This thread works through a nanobody (VHH) aimed at a carboxypeptidase regulatory-like domain-containing protein from a Vulcanimicrobiota bacterium. In everything below, the structures and the binding effects alike are computed inferences; nothing here has been measured. Residues are numbered sequentially along each chain shown, not by an antibody scheme.

Target sequence: MKQLAIILALAGTFAVPALAQQQPGGISGTVVDVKTGQPIAHATLYYYRSPYLEHGPNRIMTLETNSKGYFSNITLEPGRYVVMARFPGKVQGCAVDDVMSGEVARVRIEMGHDALMCSGPRVHPALVDPNASADVYRI

Starting nanobody: EVQLVESGGGLVQTGDSLRLSCAASGSTSSIFLMAWFRQAPGKQRELVARVWIFGVTDYADFAKVRFTISRDTAKQTVYLQMSSLRPEDTAVYYCAVSTDSGGYWGQGTQVTVSS

In the starting model, all three CDRs and part of the framework meet the target. CDR2 lies over a strand surface: the binder's Trp52, Phe54 and Val56 pack around target Met84, with target Gln92 and Arg86 nearby, while Ile53 leans on Tyr48 and Tyr52. In CDR1, Phe32 sits among target Tyr48, Val82, Val96 and Cys118. CDR3 contributes Asp100, which hydrogen-bonds to target Ser50 and packs against Arg80. Framework Trp105 covers a more distant patch that includes target Tyr137.

The first round puts tryptophan in place of Val97, in CDR3. It ranks about the same as the starting design, which therefore stays the best design so far. Val97 only grazes target Leu116, and the tryptophan finds no lasting contact of its own. Its large aromatic surface probably goes unused against the target, which would fit the flat result.

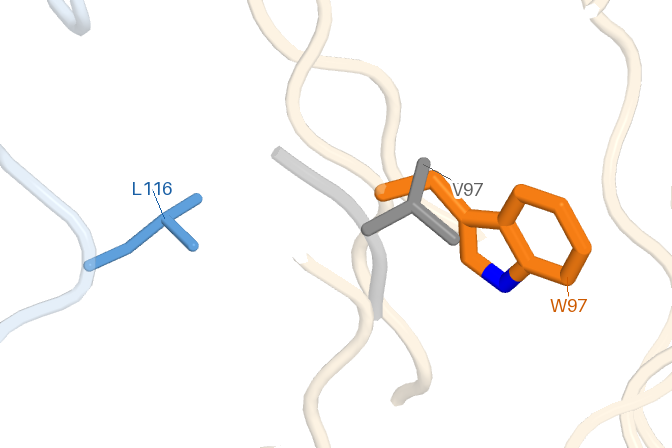
Tryptophan in place of Val97, with the old side chain in gray, the new one in orange and target Leu116 in blue. In every panel, a dashed line is a polar contact in that particular model; the text counts only contacts that most of the models share.

The second round makes two replacements together: asparagine in place of Asp58 in CDR2, and threonine in place of Gly102 in CDR3. The pair ranks far better and becomes the best design so far, so both are carried forward. Asp58 merely brushes target Val91 and Gln92, whereas Asn58 hydrogen-bonds to Gln92. Thr102 stays a marginal neighbor of target His124 and now Arg122. The whole pose also shifts, with Ser98 losing its hydrogen bond to the backbone of Leu116 and Trp105 leaving Asp129 and Ala132. The new Gln92 bond is a plausible contributor, but the two changes are never separated, so neither can claim the gain.

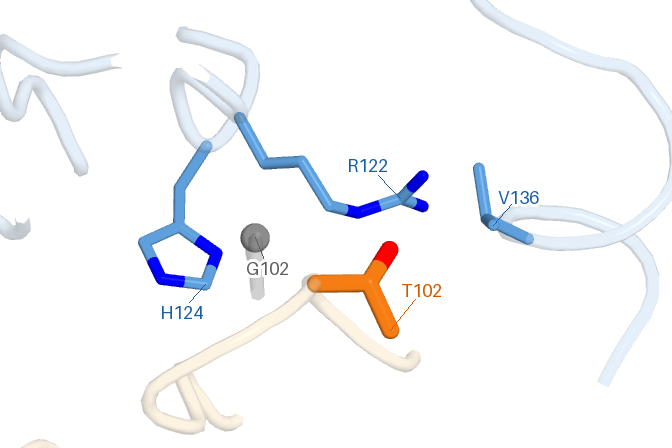
Threonine in place of Gly102, with target Arg122, His124 and Val136.

Next, valine goes in place of Ile53, in CDR2. Computed binding stays about level, and the best design so far is unchanged. Both side chains pack on target Tyr48 and Tyr52. Valine is one carbon smaller but just as greasy, which likely explains why so little changes, even though Leu33 loses its packing on target Leu116 in this model.

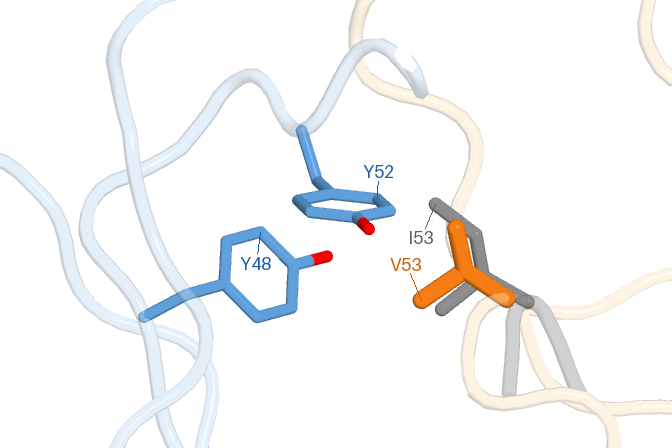
Valine in place of Ile53, with target Tyr48 and Tyr52.

The fourth round tries proline in place of Val56, also in CDR2. By the score it is neither superior nor inferior to any meaningful degree, and it is not adopted. Val56 packs on target Arg86 and Gln92; Pro56 keeps Arg86 and exchanges Gln92 for Met84, while neighboring Phe54 picks up Val82. One modest nonpolar side chain seems to do roughly the job of another here.

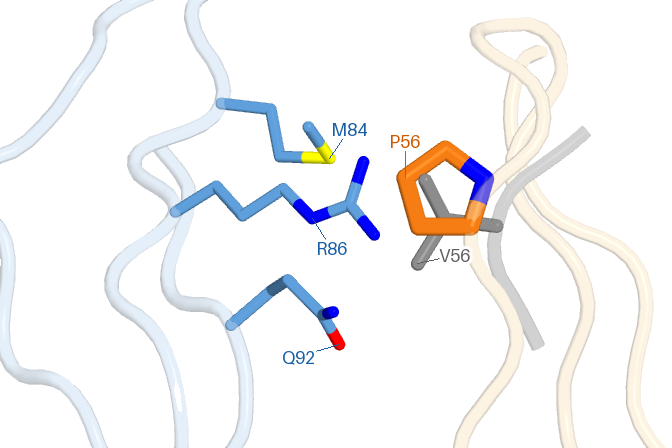
Proline in place of Val56, with target Met84, Arg86 and Gln92.

Round five moves to CDR3, with valine in place of Thr99. The predicted effect is strongly negative, and the replacement is dropped. Thr99 makes only marginal contact with target His124, yet with Val99 the model no longer settles on a placement it can trust. Valine has nearly threonine's shape but no hydroxyl, so lost polarity is one possible reason, though the contacts themselves don't show it.

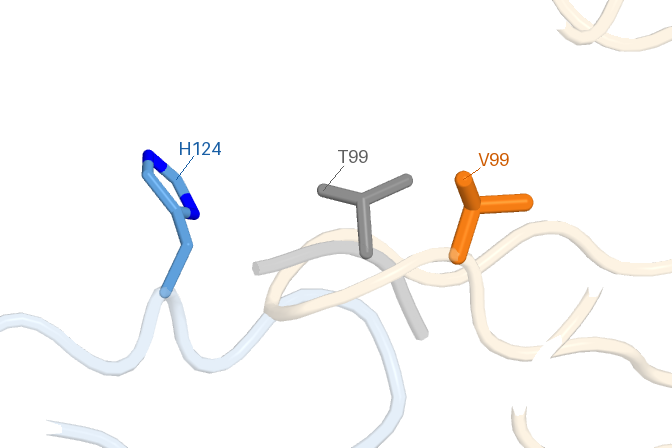
Valine in place of Thr99, with target His124.

The same position then receives leucine in place of Thr99. It ranks far worse than the best design so far, which stands. Again no trustworthy placement emerges, so there are no new contacts to read. Leucine is both larger and nonpolar, and this replacement can't say which of those matters.

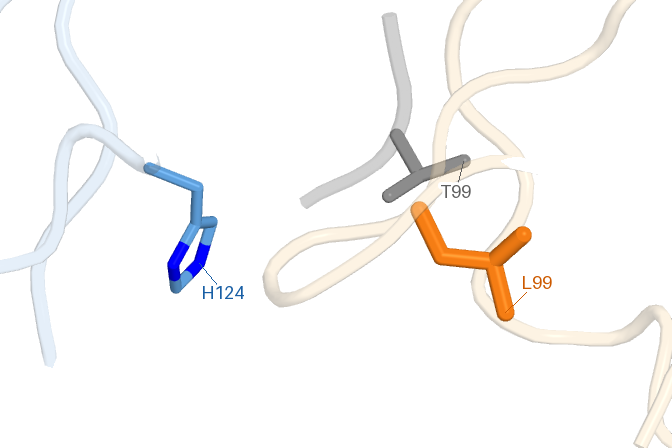
Leucine in place of Thr99, with target His124.

Round seven puts glycine in place of Ser101, in CDR3. Computed binding goes down, and Ser101 is kept. The serine lies at the edge of target Arg80, Arg122 and His124; glycine stays near the two arginines but loses the histidine. These are slight contacts, so the drop may owe as much to the extra flexibility glycine gives a loop as to anything at the surface.

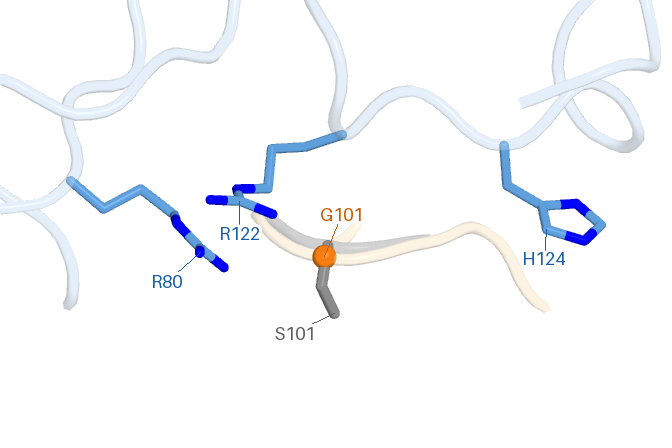
Glycine in place of Ser101, with target Arg80, Arg122 and His124.

Leucine in place of Asp100, at the heart of CDR3, comes next. It is predicted to bind far worse and is not carried forward. Asp100 hydrogen-bonds to target Ser50, packs on Ser50 and Arg80, and also bonds to Arg80 through its own backbone. With Leu100 the model loses confidence in the pose altogether. Leucine can offer neither a negative charge beside a positive arginine nor a side-chain hydrogen bond to the serine, which is a likely reason.

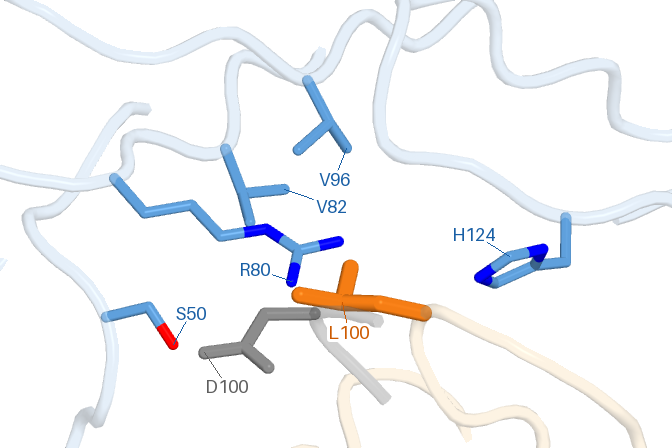
Leucine in place of Asp100, with target Ser50, Arg80, Val82, Val96 and His124.

Back in CDR2, round nine tries glycine in place of Val56. It ranks worse, and valine remains. Val56 packs on target Arg86 and Gln92, while Gly56 holds no steady contact with the target. With no side chain, glycine has nothing to lay against this surface, and that missing bulk probably accounts for the loss.

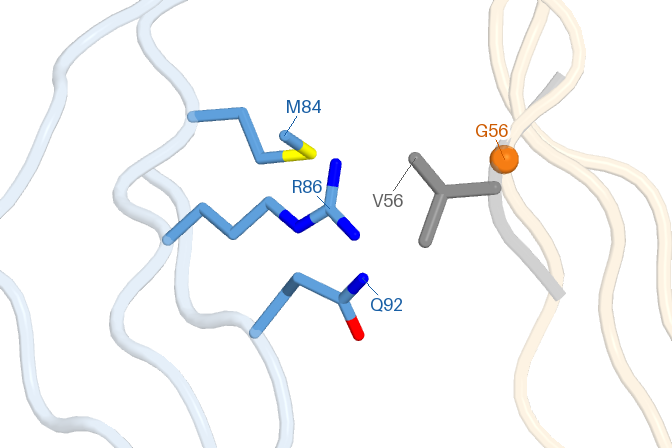
Glycine in place of Val56, with target Met84, Arg86 and Gln92.

Round ten returns to CDR3 with tryptophan in place of Asp100. The score puts it far below the best design so far, and aspartate stays. As with leucine, no dependable pose appears, so the contacts to Ser50 and Arg80 can't be counted on. Tryptophan is big and aromatic where leucine is smaller and aliphatic; what they share is the absence of a negative charge, which is the likelier common problem.

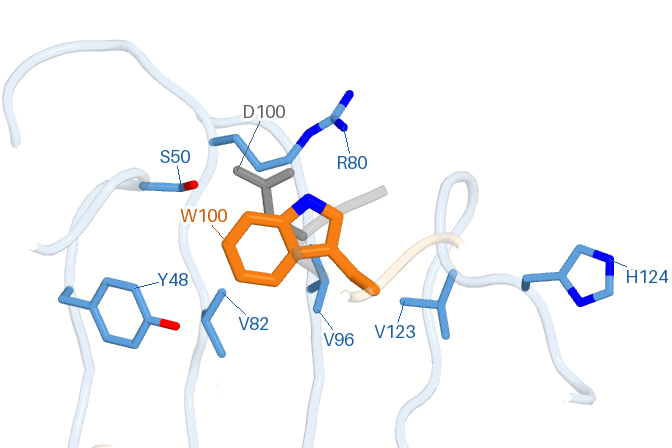
Tryptophan in place of Asp100, with target Tyr48, Ser50, Arg80, Val82, Val96, Val123 and His124.

Serine in place of Thr99 follows. This too is far inferior by the score, and threonine is retained. Serine keeps the hydroxyl and drops only a methyl group, yet the model again finds no pose it can stand behind. So a missing hydroxyl can't be the whole story at position 99. Thr99 has so little contact with target His124 that the interface doesn't explain this sensitivity.

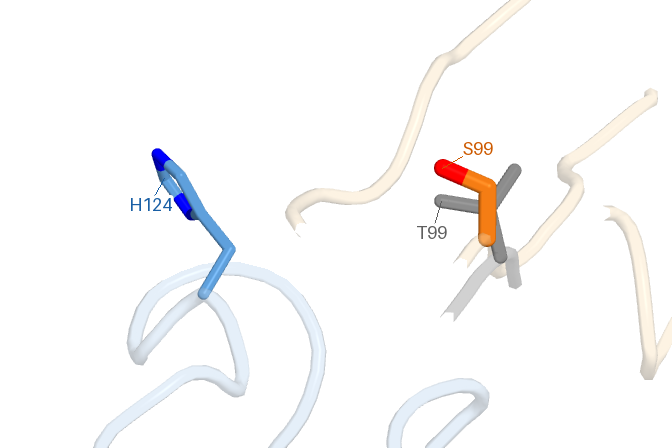
Serine in place of Thr99, with target His124.

Round twelve places asparagine in place of Ser98, in CDR3. It ranks worse, and the best design so far holds. On paper the contacts improve: Ser98 only skims target Leu116, while Asn98 packs on it, and Asp100 gains a salt bridge with target Arg80. The listed contacts therefore don't explain the drop, and they are a reminder that more contacts need not mean a better prediction.

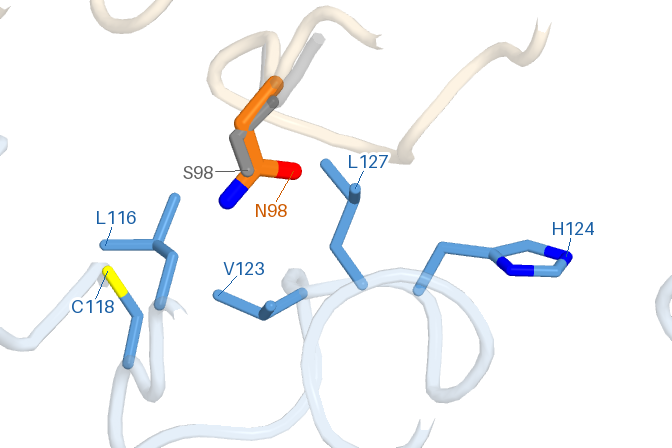
Asparagine in place of Ser98, with target Leu116, Cys118, Val123, His124 and Leu127.

Position 56 comes up again in round thirteen, with phenylalanine in place of Val56. Computed binding goes up, and Phe56 joins Asn58 and Thr102 in the new best design so far. Val56 packs on target Arg86 and Gln92; Phe56 keeps Arg86, gives up Gln92, and reaches Tyr46 and Met84. A larger aromatic face against a tyrosine, a methionine and the long arginine side chain is a reasonable explanation.

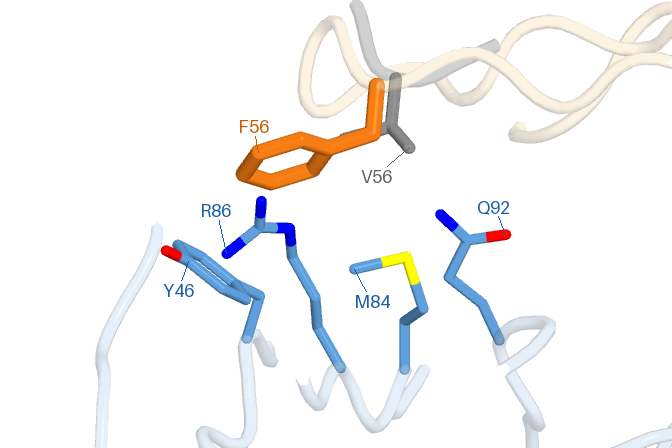
Phenylalanine in place of Val56, with target Tyr46, Met84, Arg86 and Gln92.

Round fourteen combines histidine in place of Ser29, in CDR1, with arginine in place of Gly103, in CDR3. The pair ranks about the same, so neither is adopted. His29 packs on target Pro51, which Ser29 only skirts. Gly103 has a backbone-to-backbone hydrogen bond with target Ala126; Arg103 instead packs on Leu116 and bonds to the backbone of Ile139, while Trp105 lets go of Leu127. Gains and losses may simply cancel, and the separate effects remain unknown.

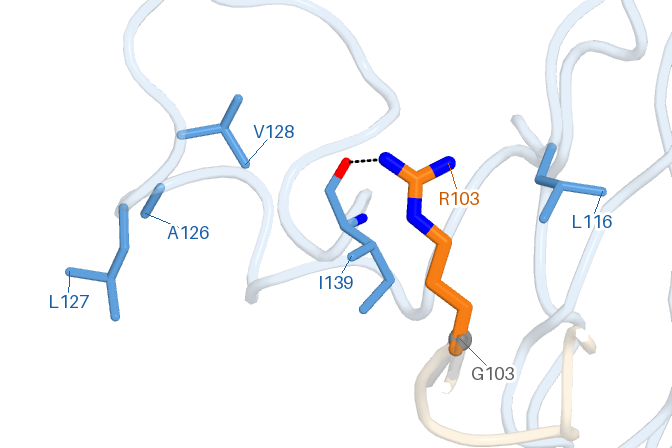
Arginine in place of Gly103, with target Leu116, Ala126, Leu127, Val128 and Ile139.

Round fifteen puts phenylalanine in place of Trp52, in CDR2. It is predicted to bind worse, and tryptophan stays. Both side chains pack on the same three target residues, Met84, Gln92 and Cys94. Phenylalanine is still aromatic but smaller, so it probably covers them less fully.

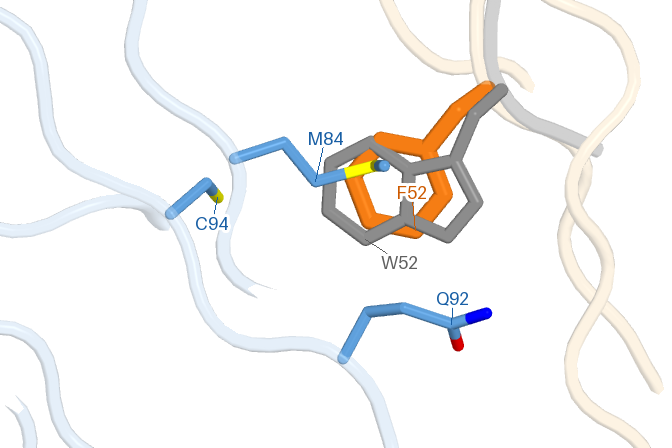
Phenylalanine in place of Trp52, with target Met84, Gln92 and Cys94.

In round sixteen, tryptophan goes in place of Met34, in CDR1. The predicted effect is positive, and Trp34 is carried into the best design so far. Neither side chain has a steady contact with the target. The one change listed is that Phe54 also packs on target Tyr47. Any benefit is presumably indirect, perhaps through how the binder's own loops are supported, but the contacts don't settle it.

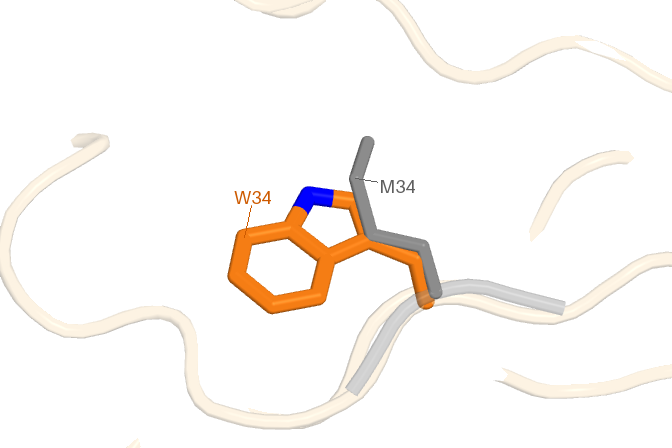
Tryptophan in place of Met34, with no target residue close enough to be drawn.

That makes the round-sixteen design the overall best. It carries Trp34, Phe56, Asn58 and Thr102, and it ranks far better than the starting design, with a confidently modelled interface.

Final nanobody: EVQLVESGGGLVQTGDSLRLSCAASGSTSSIFLWAWFRQAPGKQRELVARVWIFGFTNYADFAKVRFTISRDTAKQTVYLQMSSLRPEDTAVYYCAVSTDSTGYWGQGTQVTVSS

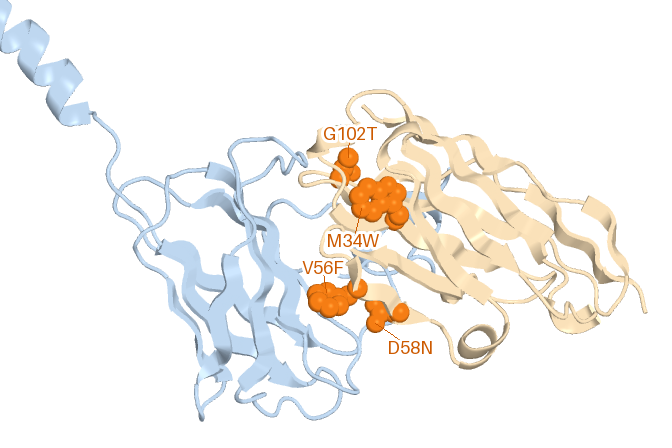
The whole final complex, with the target in pale blue, the binder in pale orange and the side chains that differ from the start as orange spheres.

What does this target want from a binder? The predictions favor a broad, mostly aromatic CDR2 over its strands. Keep tryptophan at 52, since phenylalanine scores lower, and keep Phe54, which is never varied but packs on five target residues in the final model. At 56, phenylalanine is favored, valine and proline are about equal, and glycine is too little. Position 53 accepts isoleucine or valine. Asparagine at 58 is attractive for its hydrogen bond to target Gln92, though its benefit is tested only alongside Thr102.

CDR3 calls for more restraint. Position 100 wants aspartate, facing target Ser50 and Arg80; avoid uncharged, bulky leucine or tryptophan there. Leave Thr99 alone, as valine, leucine and serine all fare far worse for reasons the contacts don't reveal. Serine is favored over asparagine at 98 and over glycine at 101. In CDR1, tryptophan at 34 helps the prediction without touching the target, so a useful position need not lie at the interface. Extra bulk at 97, or the paired changes at 29 and 103, brings no clear predicted gain.